# Fitting a nanobody to a fungal DUF4833 protein

The surface this nanobody covers is a stretch of beta strand and its neighbouring loops, where aliphatic and aromatic side chains sit among charged ones. It belongs to the target, a DUF4833 domain-containing protein from Tulasnella calospora MUT 4182.

Target sequence: MAPVVDVPSSNFKRGNDGISLTKTEYHPGKHSYVKYWWSYHDRSPEKFLVVFFDVKLKVAYVAGKVRTKQYGNYKGHDKVYIDVIKGYPGKYTLRLVNVNNIDDVYAESKPFWVKEGDL

Starting nanobody: QVQLVESGGGSVQPGESLRLSCQASGRLSDFLVMAWYRQAPGKQRELVARISSRGYTEYGDSAWGRFTISRDNTRNTVYLQMTSLNVEDTAVYYCNGVRYSPDSIFKLEEYWGRGTQVTVSS

Structure prediction before any mutation:
Amino acid sequence: MAPVVDVPSSNFKRGNDGISLTKTEYHPGKHSYVKYWWSYHDRSPEKFLVVFFDVKLKVAYVAGKVRTKQYGNYKGHDKVYIDVIKGYPGKYTLRLVNVNNIDDVYAESKPFWVKEGDL
Amino acid sequence: QVQLVESGGGSVQPGESLRLSCQASGRLSDFLVMAWYRQAPGKQRELVARISSRGYTEYGDSAWGRFTISRDNTRNTVYLQMTSLNVEDTAVYYCNGVRYSPDSIFKLEEYWGRGTQVTVSS
Repeated sequence: MAPVVDVPSSNFKRGNDGISLTKTEYHPGKHSYVKYWWSYHDRSPEKFLVVFFDVKLKVAYVAGKVRTKQYGNYKGHDKVYIDVIKGYPGKYTLRLVNVNNIDDVYAESKPFWVKEGDL
Repeated sequence: QVQLVESGGGSVQPGESLRLSCQASGRLSDFLVMAWYRQAPGKQRELVARISSRGYTEYGDSAWGRFTISRDNTRNTVYLQMTSLNVEDTAVYYCNGVRYSPDSIFKLEEYWGRGTQVTVSS
């Protein structure tokens, strides 16, 4: 099993109505997944989509829909399996995006490699 | 349900060119990614090329510099232009496509064509 890969995050902050991605970890294994942590504000969007973004093809694969304030104290965390990109190894980022417009990106991780064996 | 039908395969000599077509029975613009794969006798199926709905492309190692994938949404067709063919390009070439399920953006549907044979021999 490959070791956990710590993936640095990039954020697209939009004042007090944004969502920030504070930590992202890629966990390859028998059932590979990404753990991610976010922070939010009182005026942040109520929900976001979790997206695996293929950086070469510029394709967004929607992997989940999350309530921003699911956990209190202006912080949240979750994990998302990479099942949606089965058969598509490559270089990806995790994106948190507007539920009504996947091009409206709240936050994005640094790239990580998904190997064929991870899928 | 969508069908993908390949055509344009055949026998050619080394150094020649060939253009494959993949016709989709549904709207090609609904597909996130269209691709060509190939499988030679006794080998695993391998990626040749991918193209996204926005026209971005990715090529497998064997195709780099010699093959070009393209799409024409008005004709619902994806092409693979192959040049400088050699014997090692002999394989069945398969069209592949991935789209969101009509029922859910959280589900992907993958479609495969039945393949078209390309034979390169002197």

All structures and binding outcomes here are computed, and none is measured. Residues are numbered sequentially along each chain, without an antibody numbering scheme. Each variant is built on and compared with the template, the best design so far.

## 1. Positions 50 and 52

Problem: In the binder's CDR2, Arg50 lies against target Leu57 and Tyr88 and hydrogen-bonds to the Gly87 backbone. Ser52 touches Leu57 and bonds to its backbone. What do p.Arg50Lys and p.Ser52Tyr do?

Solution: The pair is predicted to weaken binding sharply, and no reliable pose emerges. Lysine may lack arginine's reach, or tyrosine may crowd a snug site.

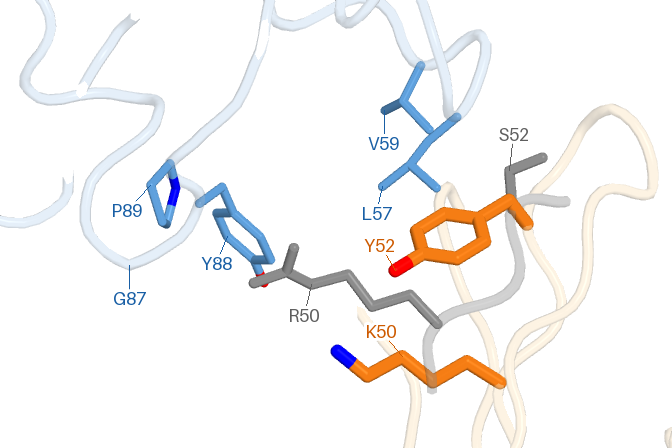
Changes p.Arg50Lys and p.Ser52Tyr near target Leu57, Gly87 and Tyr88, with old side chains gray, new ones orange and target residues blue. Only one of the repeated predictions is pictured each time, with dashes for its possible hydrogen bonds; some don't hold up in repeat predictions, and the text doesn't count them.

## 2. Positions 54 and 108

Problem: Binder Arg54 in CDR2 grazes target Lys58, while Leu108 in CDR3 rests on Tyr61 and Val84. How do p.Arg54Ser and p.Leu108Tyr fare?

Solution: Predicted binding weakens. Ser54 makes no lasting contact. Tyr108 keeps leucine's partners and hydrogen-bonds to the target's Val62 backbone, but binder Tyr100 loses its packing on Val62. The larger ring may displace its neighbour.

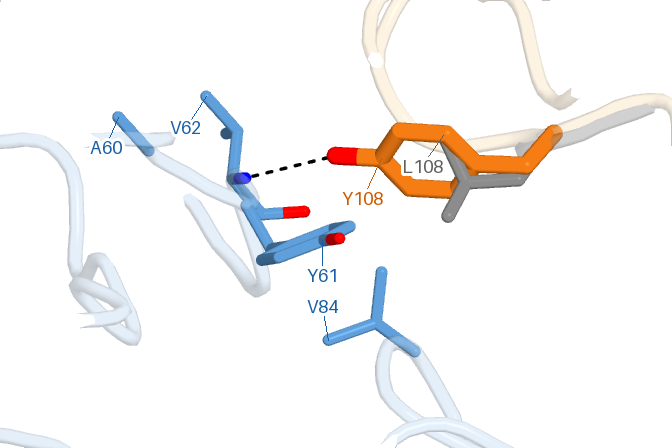
Change p.Leu108Tyr beside target Tyr61, Val62 and Val84.

## 3. Positions 33 and 98

Problem: Binder Val33 in CDR1 meets target Leu57 and Val59, and Val98 in CDR3 meets Tyr88. What follows from p.Val33Ala and p.Val98Leu?

Solution: This variant is expected to bind more weakly. Leu98 still meets Tyr88, but Ala33 falls out of contact and binder Arg50 loses its bond to Gly87. Alanine probably leaves a hydrophobic gap.

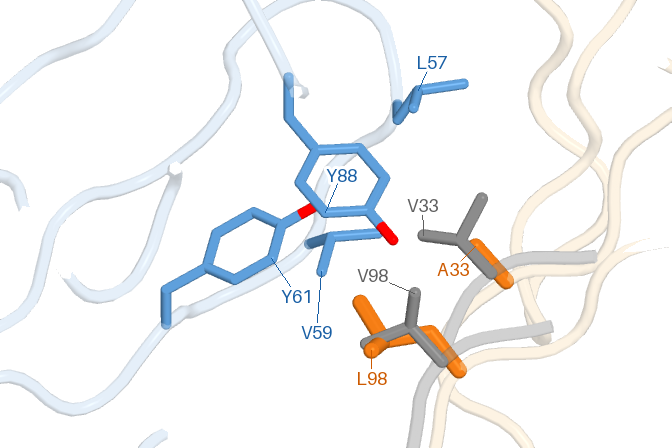
Changes p.Val33Ala and p.Val98Leu with target Leu57, Val59 and Tyr88.

## 4. Positions 96 and 98

Problem: In CDR3, binder Asn96 brushes target Tyr88, the ring that Val98 leans on. What about p.Asn96Gly with p.Val98Ala?

Solution: Together they are predicted to weaken binding. Gly96 has no stable contact and Ala98 only skims Tyr88, so the smaller residues likely leave that ring less well covered.

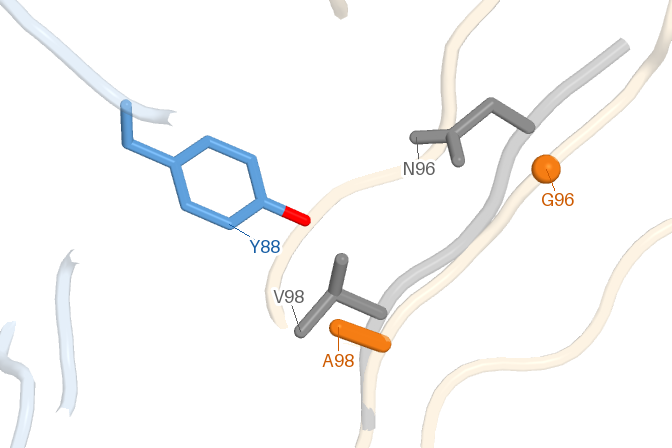
Changes p.Asn96Gly and p.Val98Ala beside target Tyr88.

## 5. Positions 57 and 100

Problem: Binder Thr57 in CDR2 lightly touches target Lys56 and Leu57. Tyr100 in CDR3 rests on Val62 and hydrogen-bonds to the Ala60 backbone. How do p.Thr57Ile and p.Tyr100Thr compare?

Solution: They are predicted to strengthen binding, and this variant becomes the template. Ile57 just grazes target Leu57 and Thr100 holds no regular contact, so the contacts do not explain the gain.

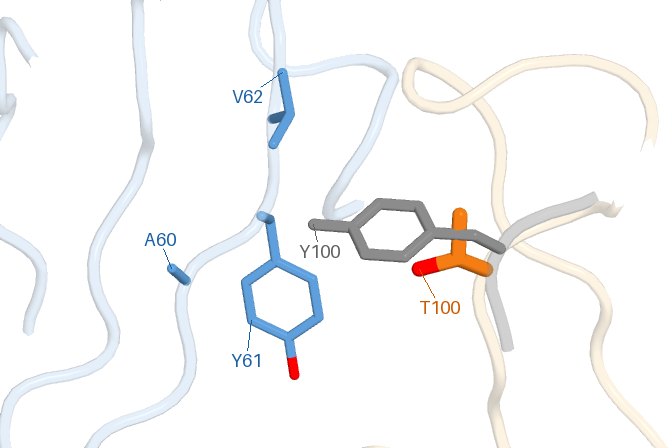
Change p.Tyr100Thr near target Ala60, Tyr61 and Val62.

## 6. Positions 105 and 106

Problem: In CDR3, binder Ile105 sits on target Val62, and Phe106 lies along Val62, Ala63, Gly64 and Lys65. What happens with p.Ile105Tyr and p.Phe106Tyr?

Solution: Modelled binding becomes much weaker. Tyr105 reaches Leu49 as well as Val62, but Tyr106 lets go of Gly64 and Lys65. Added bulk and hydroxyl groups may stop the loop lying flat on the strand.

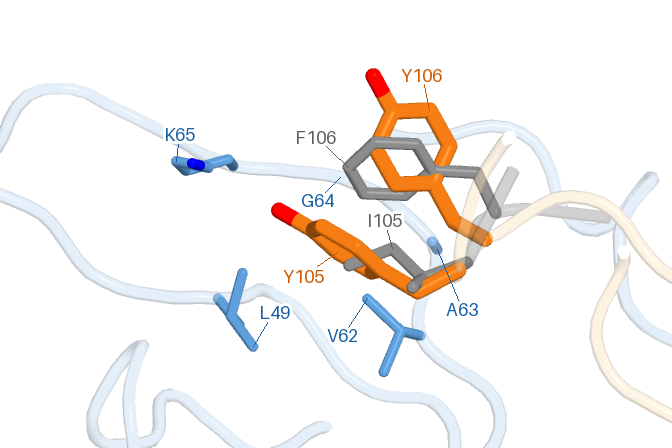
Changes p.Ile105Tyr and p.Phe106Tyr with target Leu49 and Val62 through Lys65.

## 7. Positions 50 and 105

Problem: In this template, binder Arg50 contacts target Leu57, and Ile105 contacts Val62. What is the effect of p.Arg50Ser and p.Ile105Thr?

Solution: A large weakening of binding is predicted, with no dependable pose. Both replacements are small and polar, which plausibly removes packing at separate parts of the interface.

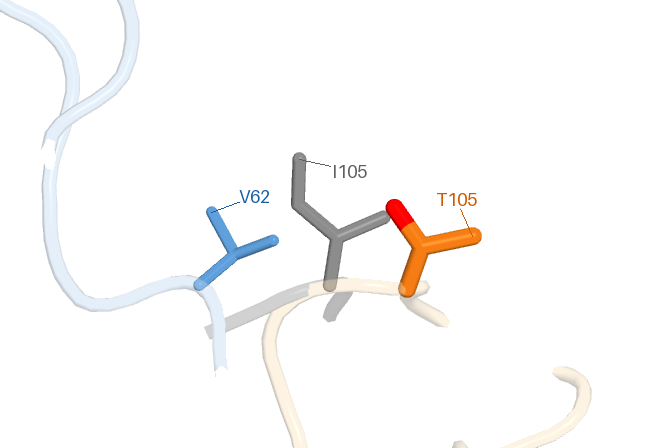
Change p.Ile105Thr near target Val62, overlaid on the template's pose.

## 8. Positions 98 and 105

Problem: Binder Val98 covers target Tyr88, and Ile105 covers Val62. Where do p.Val98Leu and p.Ile105Thr lead?

Solution: They weaken predicted binding. Leu98 stays on Tyr88, but binder Glu110 loses its hydrogen bond to that tyrosine, and Thr105 scarcely reaches Val62. Either change could be responsible. The milder loss than in variant 7, which shares Thr105, hints that Arg50 matters.

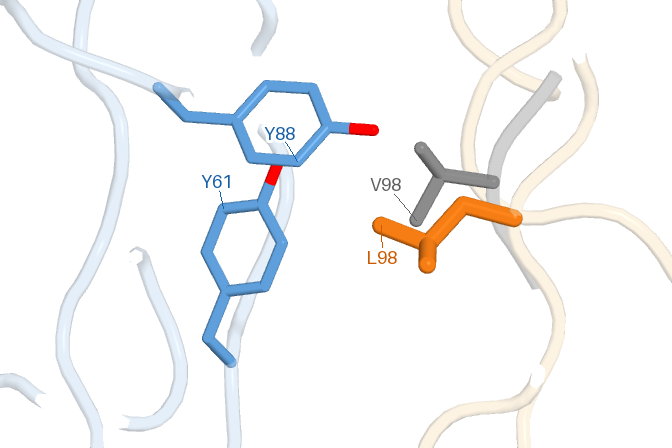
Change p.Val98Leu near target Tyr61 and Tyr88.

## 9. Positions 53 and 57

Problem: In CDR2, binder Ser53 has no consistent target contact, and Ile57 brushes target Leu57. What comes of p.Ser53Arg and p.Ile57Thr?

Solution: Predicted binding is essentially unchanged, and the template stays. Arg53 finds no steady partner, and Thr57 brushes the same leucine. This suggests that variant 5 owes more to p.Tyr100Thr, though that change is never tested alone.

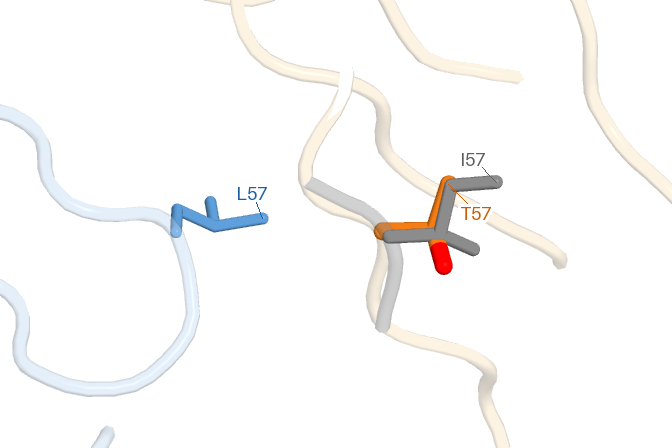
Change p.Ile57Thr beside target Leu57.

## 10. Positions 33 and 108

Problem: Binder Val33 touches target Leu57 and Val59, while Leu108 touches Tyr61 and Val84. What do p.Val33Phe and p.Leu108Ile bring?

Solution: The pair is predicted to strengthen binding and is carried forward in the new template. Phe33 spans Leu57 and Tyr88, and Ile108 spans Tyr61 and Tyr88. Enclosing Tyr88 with nonpolar side chains seems to outweigh the loss of binder Ser52's hydrogen bond to the Leu57 backbone.

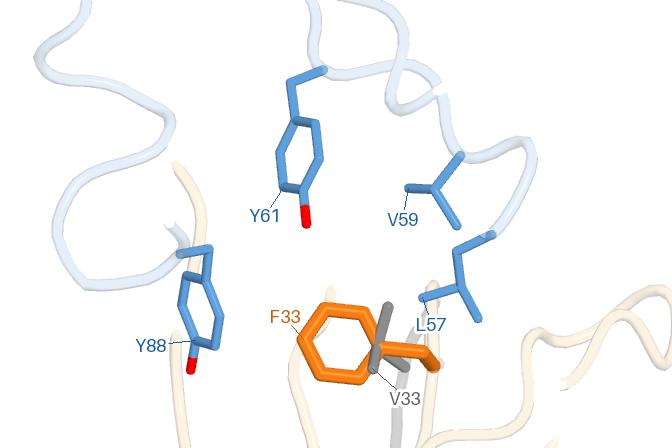
Change p.Val33Phe among target Leu57, Val59, Tyr61 and Tyr88.

## 11. Positions 54 and 56

Problem: Binder Arg54 now forms a salt bridge with target Asp103, and its CDR2 neighbour Tyr56 lies on Leu57 and Lys58. How do p.Arg54Ser and p.Tyr56Leu perform?

Solution: Weaker binding is predicted. Leu56 keeps the same partners, but Ser54 loses the salt bridge and binder Ser52 slips off Leu57. The missing charge pair is a likely cause, although leucine's smaller surface may contribute.

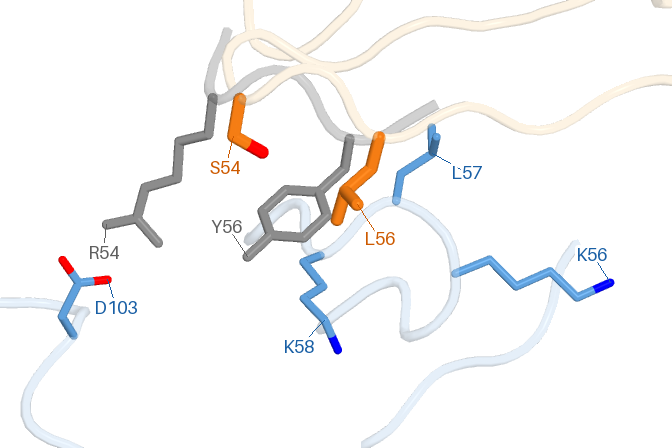
Changes p.Arg54Ser and p.Tyr56Leu with target Leu57, Lys58 and Asp103.

## 12. Positions 52 and 108

Problem: Binder Ser52 sits against target Leu57, and Ile108 against Tyr61 and Tyr88. What results from p.Ser52Arg and p.Ile108Leu?

Solution: Binding is predicted to weaken greatly, and the complex has no trustworthy pose. Leu108 is accommodated in earlier templates, so suspicion falls on Arg52. Like tyrosine in variant 1, it may be too large for the site.

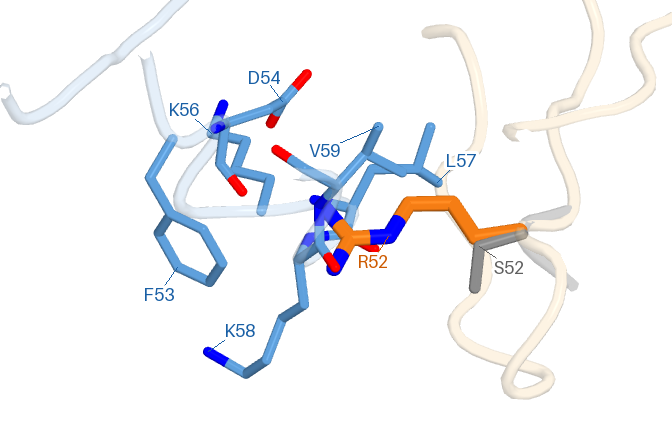
Change p.Ser52Arg near target Lys56, Leu57 and Lys58, overlaid on the template's pose.

## 13. Positions 105 and 108

Problem: Binder Ile105 rests on target Val62, and Ile108 on Tyr61 and Tyr88. How does the interface respond to p.Ile105Leu and p.Ile108Leu?

Solution: These isomer swaps are predicted to weaken binding. Leu105 holds Val62, while Leu108 keeps Tyr61 but trades Tyr88 for Val84. Binder Arg50 regains its packing on Tyr88 and Ser52 its backbone bond, apparently without compensating. Isoleucine's branching may aim position 108 better at Tyr88.

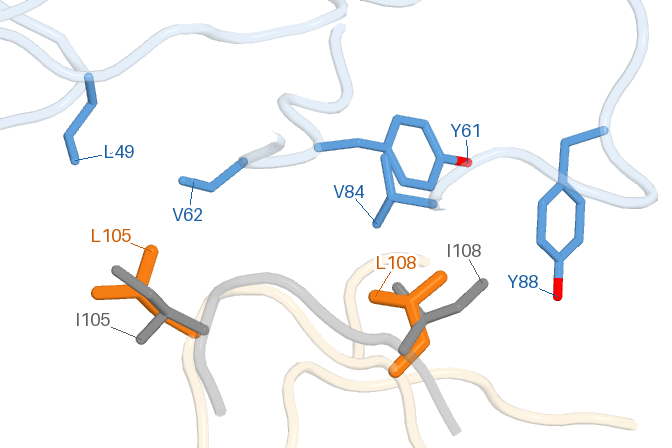
Changes p.Ile105Leu and p.Ile108Leu with target Tyr61, Val62, Val84 and Tyr88.

## 14. Positions 33 and 54

Problem: Binder Phe33 contacts target Leu57 and Tyr88, and Arg54 pairs with Asp103. What do p.Phe33Trp and p.Arg54Ser produce?

Solution: Computed binding weakens severely, leaving no convincing pose. Ser54 accompanies smaller losses in variants 2 and 11, so tryptophan probably adds a penalty by overfilling the space phenylalanine occupies.

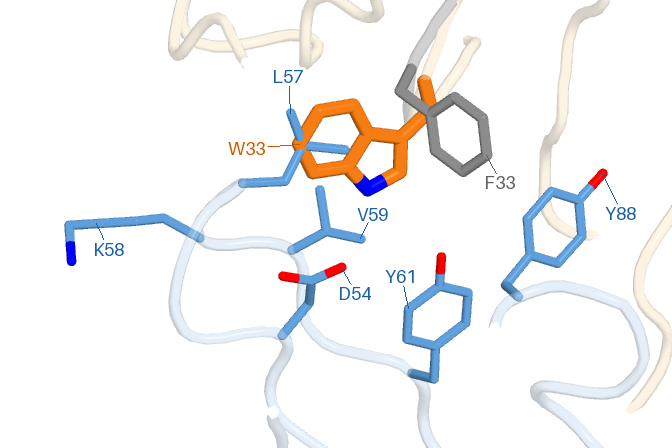
Change p.Phe33Trp near target Leu57, Val59, Tyr61 and Tyr88, overlaid on the template's pose.

## 15. Positions 105 and 108

Problem: With binder Ile105 on target Val62 and Ile108 on Tyr61 and Tyr88, how do p.Ile105Leu and p.Ile108Ser fare?

Solution: They are predicted to weaken binding by a wide margin. Leu105 stays on Val62, while Ser108 hydrogen-bonds to the Val84 backbone and leaves both tyrosines. Variant 13 differs only in having leucine at 108, so the extra loss points to serine, whose polar bond seems a poor substitute for hydrophobic packing.

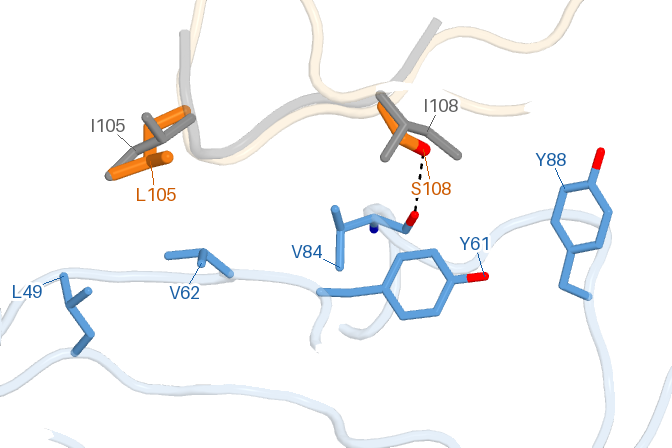
Changes p.Ile105Leu and p.Ile108Ser with target Tyr61, Val62, Val84 and Tyr88.

## What this target wants

The best design is variant 10, which carries p.Val33Phe, p.Thr57Ile, p.Tyr100Thr and p.Leu108Ile. Its interface is modelled with confidence, and it is predicted to bind more strongly than the starting nanobody.

Final sequence: QVQLVESGGGSVQPGESLRLSCQASGRLSDFLFMAWYRQAPGKQRELVARISSRGYIEYGDSAWGRFTISRDNTRNTVYLQMTSLNVEDTAVYYCNGVRTSPDSIFKIEEYWGRGTQVTVSS

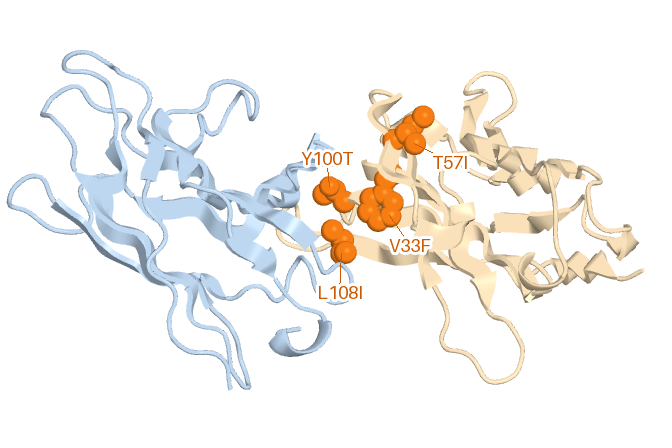
The final complex, with the target pale blue, the binder pale orange and side chains that differ from the start as orange spheres.

The predictions favor well-fitted nonpolar side chains around target Leu57, Tyr61 and Tyr88. In the binder, that means phenylalanine at 33, valine at 98 and isoleucine at 108, supported by Leu32 on target Val59 and Tyr61 and by Glu110's hydrogen bond to Tyr88. Binder Ile105 and Phe106 cover the target strand from Val62 to Lys65.

In CDR2, they favor Arg50, a small residue at 52 and Tyr56 against target Leu57, with Arg54 reaching Asp103. Binder positions 53 and 57 appear tolerant, and 100 does not seem to need an aromatic ring.

Because changes come in pairs, most single-position lessons remain inferences. With that caveat, the predictions favor avoiding bulk at 52, alanine or tryptophan at 33, tyrosines at 105 and 106, and small polar residues at 50, 54, 105 or 108, even when a new hydrogen bond is on offer.